A tyrosine, the only aromatic residue in the site, sat on a helix near a hydrophobic stretch of loop and several acidic side chains. This surface belonged to the target, a CBS domain-containing protein from Candidatus Glassbacteria, and the binder was a nanobody. All structures and binding changes described here were computed from predicted interfaces, not measured.

Target sequence: MEKVSDMLKVKGSQVLTIYEDKTIADAVAVLVEHNIGSLIVMDHQHKIAGIITERDVLRLTHRHSRDFLGLKVKDGMTRKDDLIVGVLEDTLDYIMQVMTQNKIRHVPIIQGERLLGLLSIGDVVKAQLHAATTENHYLRDYLGDKYPA

Starting nanobody: QVQLVESGGGLVQAGGSLKVSCAASGRSISTYTVAWFRQAPGKEREFVSGIRRDDYTYYADSVKGRFTISRDNTKNTVSLQMDSLKPEDTAVYYCAASPGGYLFSVKPEDFDYWGQGTQVTVSS

This is the structural model for those sequences.
């Protein structure tokens, strides 16, 4: 699996979102209920405002008292100006490099301003492992055919 | 590492048009976000327009509707067509490139590679 577009065909394109004026408590409820690590944050014009992750929530618990659950999502999220994204033509190798270099675990996928999906580091690692295993299998078959045991 | 060279600056009357171009060498610009910034005398460098690696274009409010950014991957260039020019558009125009994947790169700090600039002067 070589491109983001190929991955989205397999994973699907639905992404859970939350409005930026919801509370951190609301975000936590969605993350826990759906057993997911991140939510795309939207404004009321249906544009991407940012991303809120479990790590962002953890960071808020450190910086705030027990009142962090009442903070707005927009106050704890990675804002769109700092948001790193992928596009359909990106390779999964590029996405993996972006994730490792920037120490992020989720990359929203966009076309123009439209949200198309979300890739996690788990999605990318699984696909890259499968590609490497498949390549190894082909190399062993080629070497076995050319140099019979 | 990409190297950027701007060209096409000059003197033009208000209401006129001018096209500035940014030629890249060393690497293909197709994987970069490329942007134009401008700096008027005594002012800070400000964002003008950007083109993302998926060809999505975005503009500062002050130039929206008058300026058009485009990329030609075969010539490895990014161009800025400037129409309906005003005296306040007078500045040195810089092209800049970022290998990063930001949704919108609009701050000078987001860009790693810079050209030397080309002067655009709009007479009243």
């Amino acid at each position: 699996m070589e491109k983001v577009s190929d991955m989205l065909k397999v994973k699907g394109s639905q992404v859970l979102t939350i409005y930026e004026d919801k509370t951190i408590a609301d975000a936590v409820a969605v993350l826990v209920e759906h057993n997911i690590g991140s939510l795309i944050v939207m404004d009321h014009q249906h544009k991407i405002a940012g991303i809120i992750t479990e790590r962002d929530v953890l960071r808020l618990t450190h910086r705030h008292s027990r009142d962090f659950l009442g903070l707005k999502v927009k106050d704890g999220m990675t804002r769109k100006d700092d948001l790193i994204v992928g596009v359909l033509e990106d390779t999964l190798d590029y996405i993996m490099q972006v994730m490792t270099q920037n120490k992020i675990r989720h990359v929203p996928i966009i076309q123009g301003e439209r949200l198309l999906g979300l890739l996690s580091i788990g999605d990318v690692v699984k696909a890259q492992l499968h590609a490497a295993t498949t390549e190894n299998h082909y190399l062993r078959d080629y070497l076995g055919d050319k140099y019979p045991a | 590492q990409v190297q950027l060279v701007e060209s096409g600056g000059g003197l033009v009357q208000a209401g006129g048009s001018l096209k500035v171009s940014c030629a890249a060498s060393g690497r293909s610009i197709s994987t970069y976000t490329v942007a134009w910034f401008r700096q008027a005398p005594g002012k800070e460098r400000e964002f003008v327009s950007g083109i993302r690696r998926d060809d999505y274009t975005y503009y500062a409010d002050s130039v929206k509707g008058r300026f058009t950014i485009s990329r030609d991957n075969t010539k490895n260039t990014v161009s800025l067509q400037m129409d309906s020019l005003k005296p306040e558009d007078t500045a040195v125009y810089y092209c800049a490139a970022s290998p990063g994947g930001y949704l919108f790169s609009v701050k000078p700090e987001d860009f790693d590679y810079w050209g030397q600039g080309t002067q655009v002067t709009v007479s009243s």

Numbering is sequential along each chain and follows no antibody scheme. At the start, the nanobody's CDR2 met the target through Arg52, Arg53, Asp54 and Tyr56, while CDR3 paired its backbone with the target loop running from Leu83 to Val85.

The first design had arginine in place of Gly101 in CDR3, and it ranked worse than the starting nanobody. The glycine had formed a main-chain hydrogen bond with target Val85. The mutant could not be placed reliably, perhaps because so close an approach left little room for a side chain.

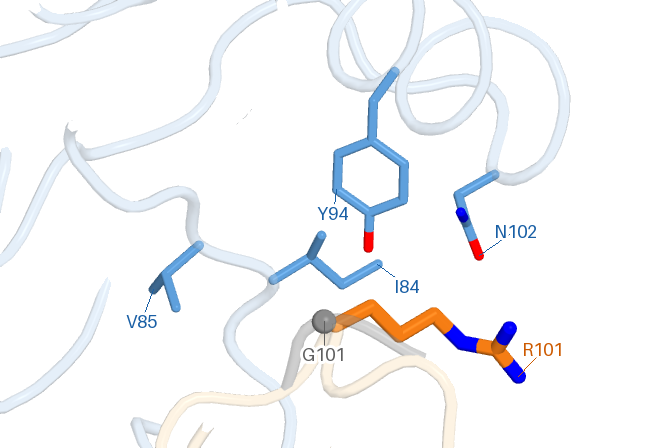
Arginine in place of Gly101 near target Ile84, Val85 and Tyr94, with the old side chain gray, the new one orange and target residues blue. Here and below, any dashes link polar atoms that lie close in one sampled model; the text follows the consensus of the predictions, so the two can differ.

With lysine in place of Arg52 and phenylalanine in place of Tyr102, predicted binding was greatly reduced. Arg52 had rested on target Ile110 and hydrogen-bonded to the backbone of Gly112, while Tyr102 had lain against target Asp82 and Ile84. Both mutations were conservative, yet no convincing complex emerged, and their effects could not be separated.

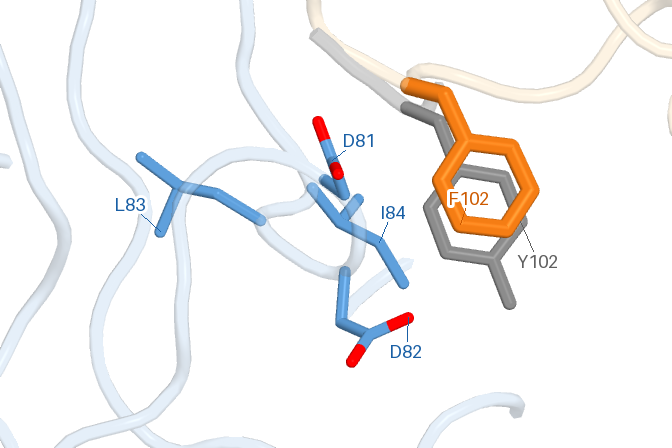
Phenylalanine in place of Tyr102, beside target Asp82 and Ile84.

Next came methionine in place of Asp54 and phenylalanine in place of Pro99, a pair that ranked far worse. The aspartate had touched target Val87 and bonded to the Gly112 backbone, whereas the CDR3 proline had only grazed target Tyr94. Losing that hydrogen bond may have mattered, but the new arrangement was too uncertain to tell.

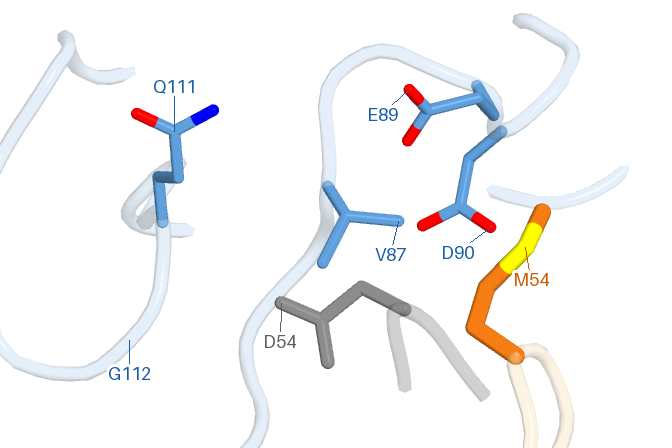
Methionine in place of Asp54, near target Val87, Asp90 and Gly112.

Valine in place of Arg53 was predicted to bind much more weakly. The arginine had done three jobs on the target: a salt bridge to Asp90, a hydrogen bond to the Val85 backbone and packing against Tyr94. No dependable pose was found for valine, which presumably lacked both the reach and the charge.

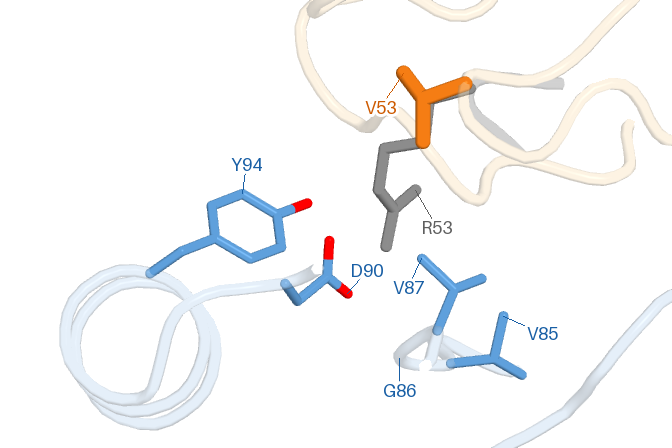
Valine in place of Arg53, overlaid on the earlier pose, with target Val85, Asp90 and Tyr94.

For phenylalanine in place of Gly101, the predicted effect was negative. The model could not settle how this design sat, so the fate of the backbone bond to target Val85 was unknown. Two chemically different large side chains had now fared poorly here, suggesting a problem of bulk.

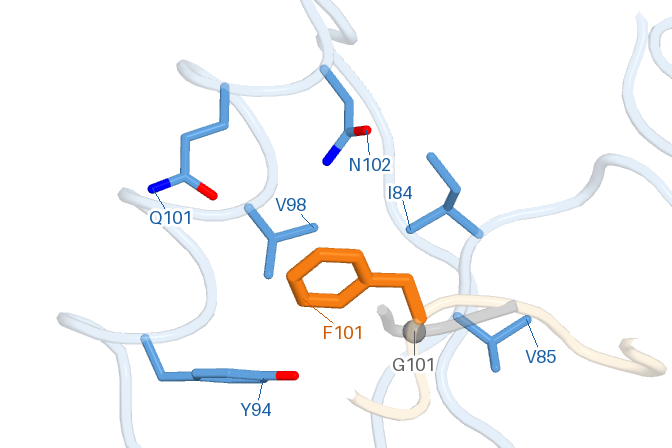
Phenylalanine in place of Gly101, among target Val85, Tyr94 and Val98.

Arginine in place of both Tyr102 and Phe104 improved predicted binding. Where the tyrosine had packed against target Asp82 and Ile84, Arg102 formed a salt bridge with Asp82 and a hydrogen bond to its backbone. Binder position 104 stayed peripheral, brushing target Glu113 before and both Asp81 and Glu113 afterwards. Positive charge plausibly suited this acidic patch, and both mutations were carried forward in the best design so far.

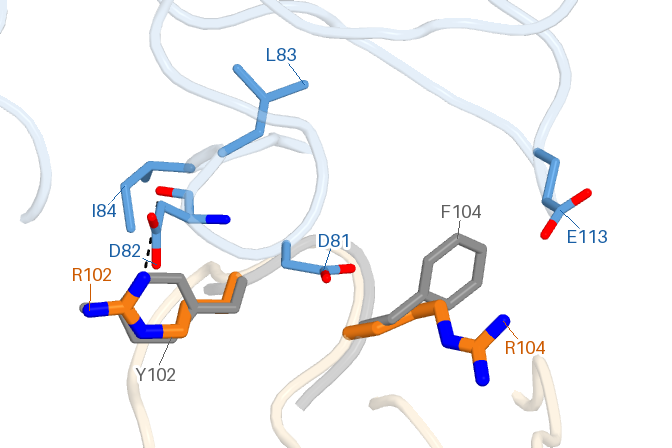
Arginines in place of Tyr102 and Phe104, near target Asp81, Asp82 and Glu113.

On that background, isoleucine in place of Arg53 ranked far worse. The arginine had bonded to target Val85 and Asp90 while lying against Val87 and Tyr94. The mutant's placement was unreliable, but as with valine, a branched hydrocarbon seemed no substitute for those polar interactions.

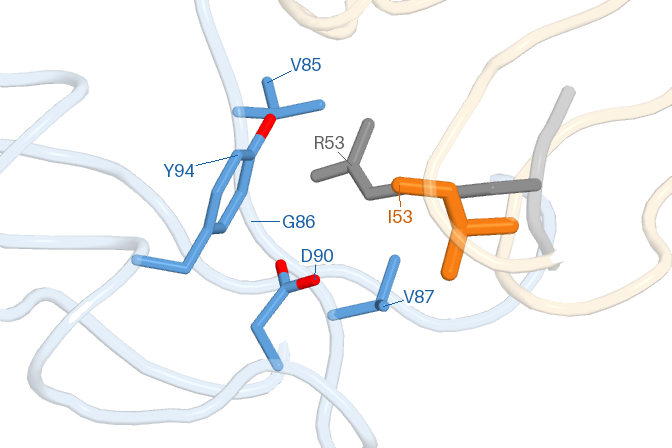
Isoleucine in place of Arg53, with target Val87, Asp90 and Tyr94.

Serine in place of Tyr56, together with alanine in place of Gly100, had a strongly negative predicted effect. The tyrosine had covered target Gly112 and Glu113 and hydrogen-bonded to the latter, but serine scarcely reached Gly112. Alanine lost the glycine's faint touch on target Tyr94. Binder Arg52 also left target Ile110 and Gly112 for a salt bridge with Glu113, and binder Arg53 lost its bond to target Val85, so the disturbance appeared to spread along CDR2.

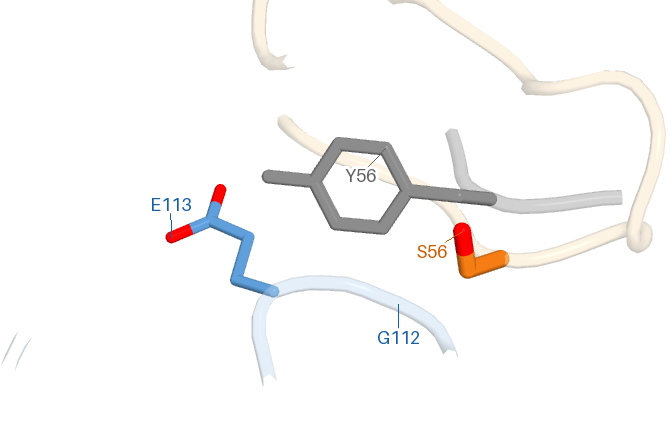
Serine in place of Tyr56, beside target Gly112 and Glu113.

The design with methionine in place of Leu103 was predicted to bind more tightly. It retained leucine's packing against target Lys80 and Val85 and the main-chain bond to Leu83, and additionally reached Ile48, Ile110 and Glu113. The longer, flexible side chain probably filled this partly hydrophobic pocket better. The backbone of binder Gly100 also gained a hydrogen bond to target Tyr94, and the mutation was kept.

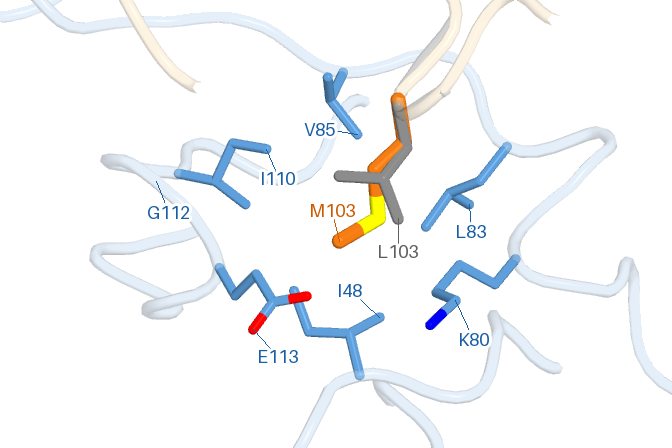
Methionine in place of Leu103, among target Ile48, Lys80, Val85 and Ile110.

Proline in place of Arg53 and asparagine in place of Asp54 sharply reduced predicted binding. The original pair had tied CDR2 to target Val85, Asp90 and Gly112. Proline cannot form a salt bridge and restricts the backbone, but without a trustworthy structure neither mutation could be singled out.

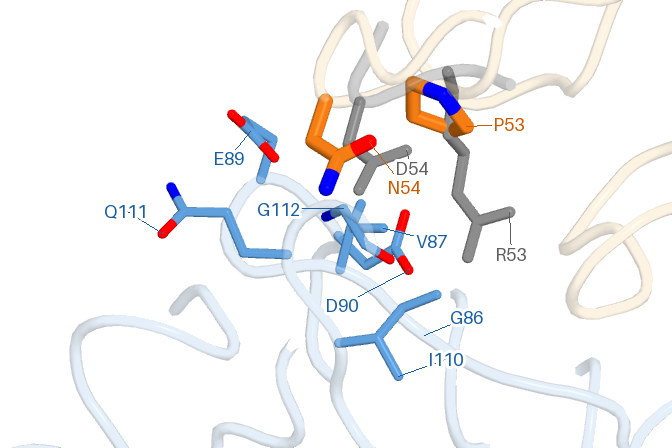
Proline in place of Arg53 and asparagine in place of Asp54, near target Val87, Asp90 and Gly112.

Putting tyrosine back in place of Arg102 ranked worse than the best design so far. Packing against target Asp82 and Ile84 replaced the salt bridge to Asp82 and a hydrogen bond to the Asp81 backbone. Binder Lys107 picked up a bridge to target Asp82, but binder Arg104 came close to the like-charged target Lys80. This single reversal showed that Arg102 itself contributed to the prediction.

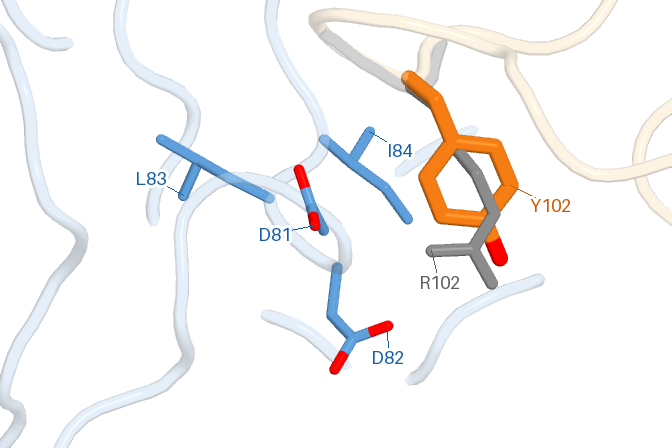
Tyrosine in place of Arg102, beside target Asp81, Asp82 and Ile84.

With asparagine in place of Arg52, the nanobody was predicted to bind far more weakly. No credible pose remained to inspect. Asparagine was probably too short to lie along target Ile110 and still bond to the Gly112 backbone, as arginine had.

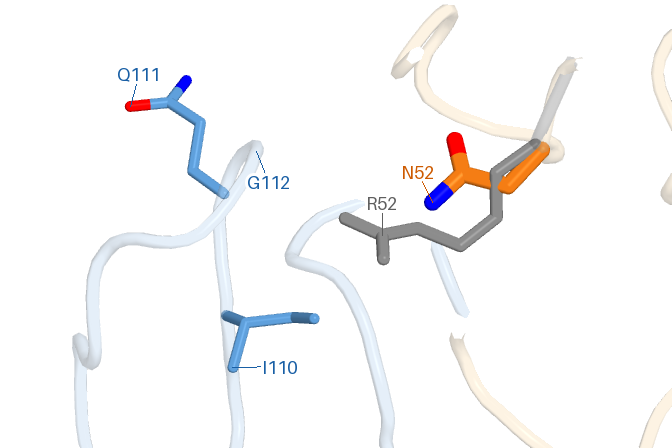
Asparagine in place of Arg52, overlaid on the earlier pose, with target Ile110, Gln111 and Gly112.

For phenylalanine in place of Pro99 with tryptophan in place of Met103, the predicted effect was positive. The proline had offered a backbone hydrogen bond to target Tyr94, whereas the phenyl ring lay along the target helix against Tyr94, Gln97 and Gln101. Tryptophan kept methionine's contacts and added packing on target Asp81 and a hydrogen bond to Glu113. Meanwhile, binder Arg102 traded its salt bridge for packing along target Asp82 to Ile84. Either ring could have driven the gain, and both were carried forward. In hindsight, Met54 looked the likelier culprit in the earlier design containing Phe99.

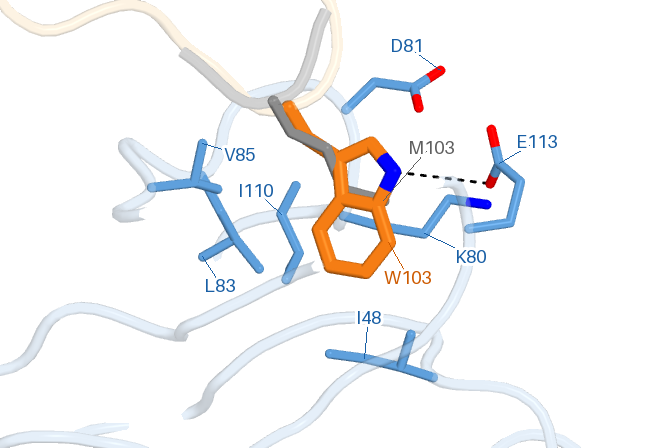
Tryptophan in place of Met103, among target Ile48, Asp81, Ile110 and Glu113.

Histidine in place of Asp54 plus tyrosine in place of Phe99 ranked far worse. Histidine gave up the bond to target Gly112 for one to Asp90, and tyrosine stayed on the helix, hydrogen-bonding to target Gln97. Binder Tyr56 lost its packing on target Glu113, and binder Arg104 its main-chain bond to target Asp81. With contacts both gained and lost, the size of the drop was not readily explained.

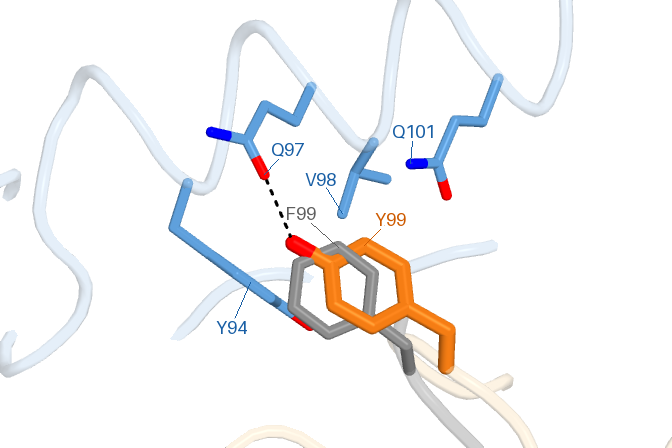
Tyrosine in place of Phe99, beside target Tyr94, Gln97 and Gln101.

Combining valine in place of Arg52 with tyrosine in place of Arg102 left predicted binding much reduced. This removed two arginines that had bonded to the target backbone, at Gly112 and Asp82 respectively. The complex was poorly defined, but the result agreed with the single mutations at those positions.

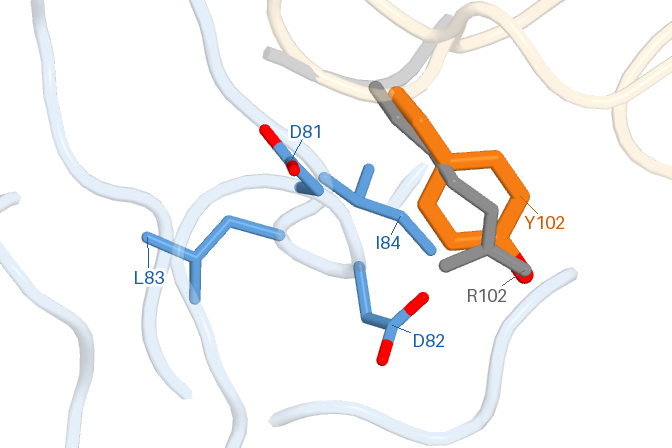
Tyrosine in place of Arg102, near target Asp82, Leu83 and Ile84.

Glycine in place of Ser105 and tyrosine in place of Asp110, both in CDR3, ranked better and were kept. Neither original residue had made lasting contact with the target. Tyr110 now packed against target Asp82 and hydrogen-bonded to it, while Gly105 just grazed target Asp81. Removing a negative charge near these aspartates may have helped, though neither mutation was tested alone.

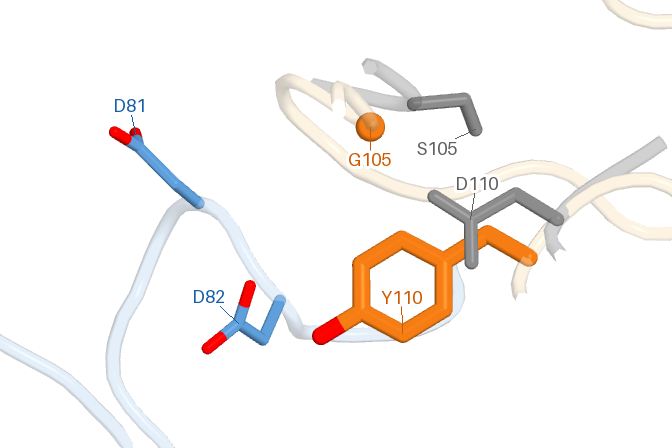
Glycine in place of Ser105 and tyrosine in place of Asp110, near target Asp81 and Asp82.

This last design was the best overall, carrying Phe99, Arg102, Trp103, Arg104, Gly105 and Tyr110. It ranked far better than the start, with a confidently predicted interface.

Final nanobody: QVQLVESGGGLVQAGGSLKVSCAASGRSISTYTVAWFRQAPGKEREFVSGIRRDDYTYYADSVKGRFTISRDNTKNTVSLQMDSLKPEDTAVYYCAASFGGRWRGVKPEYFDYWGQGTQVTVSS

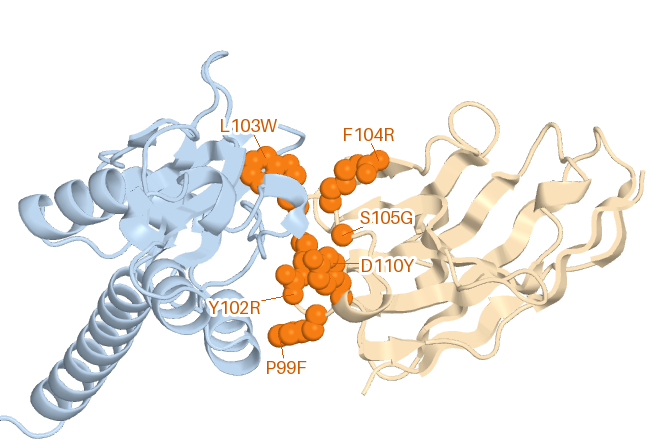
The final complex, with the target pale blue, the nanobody pale orange and side chains that differ from the start as orange spheres.

For this target, the predictions favored keeping the nanobody's CDR2 intact: Arg53 reaching target Val85, Asp90 and Tyr94, and Arg52, Asp54 and Tyr56 gathered around target Gly112. Every design that altered one of these ranked far worse, although positions 54 and 56 were never changed alone. They also favored glycine at binder position 101, where the two backbones paired.

The predicted gains all came from CDR3. There the model preferred a large, mostly hydrophobic side chain at 103 against target Ile48, Val85 and Ile110, and arginine at 102 beside target Asp82. As parts of paired mutations, it also favored the binder's Phe99 on the target helix and its Tyr110 at the acidic patch. The changes to avoid were shortening the CDR2 arginines and adding bulk at binder Gly101.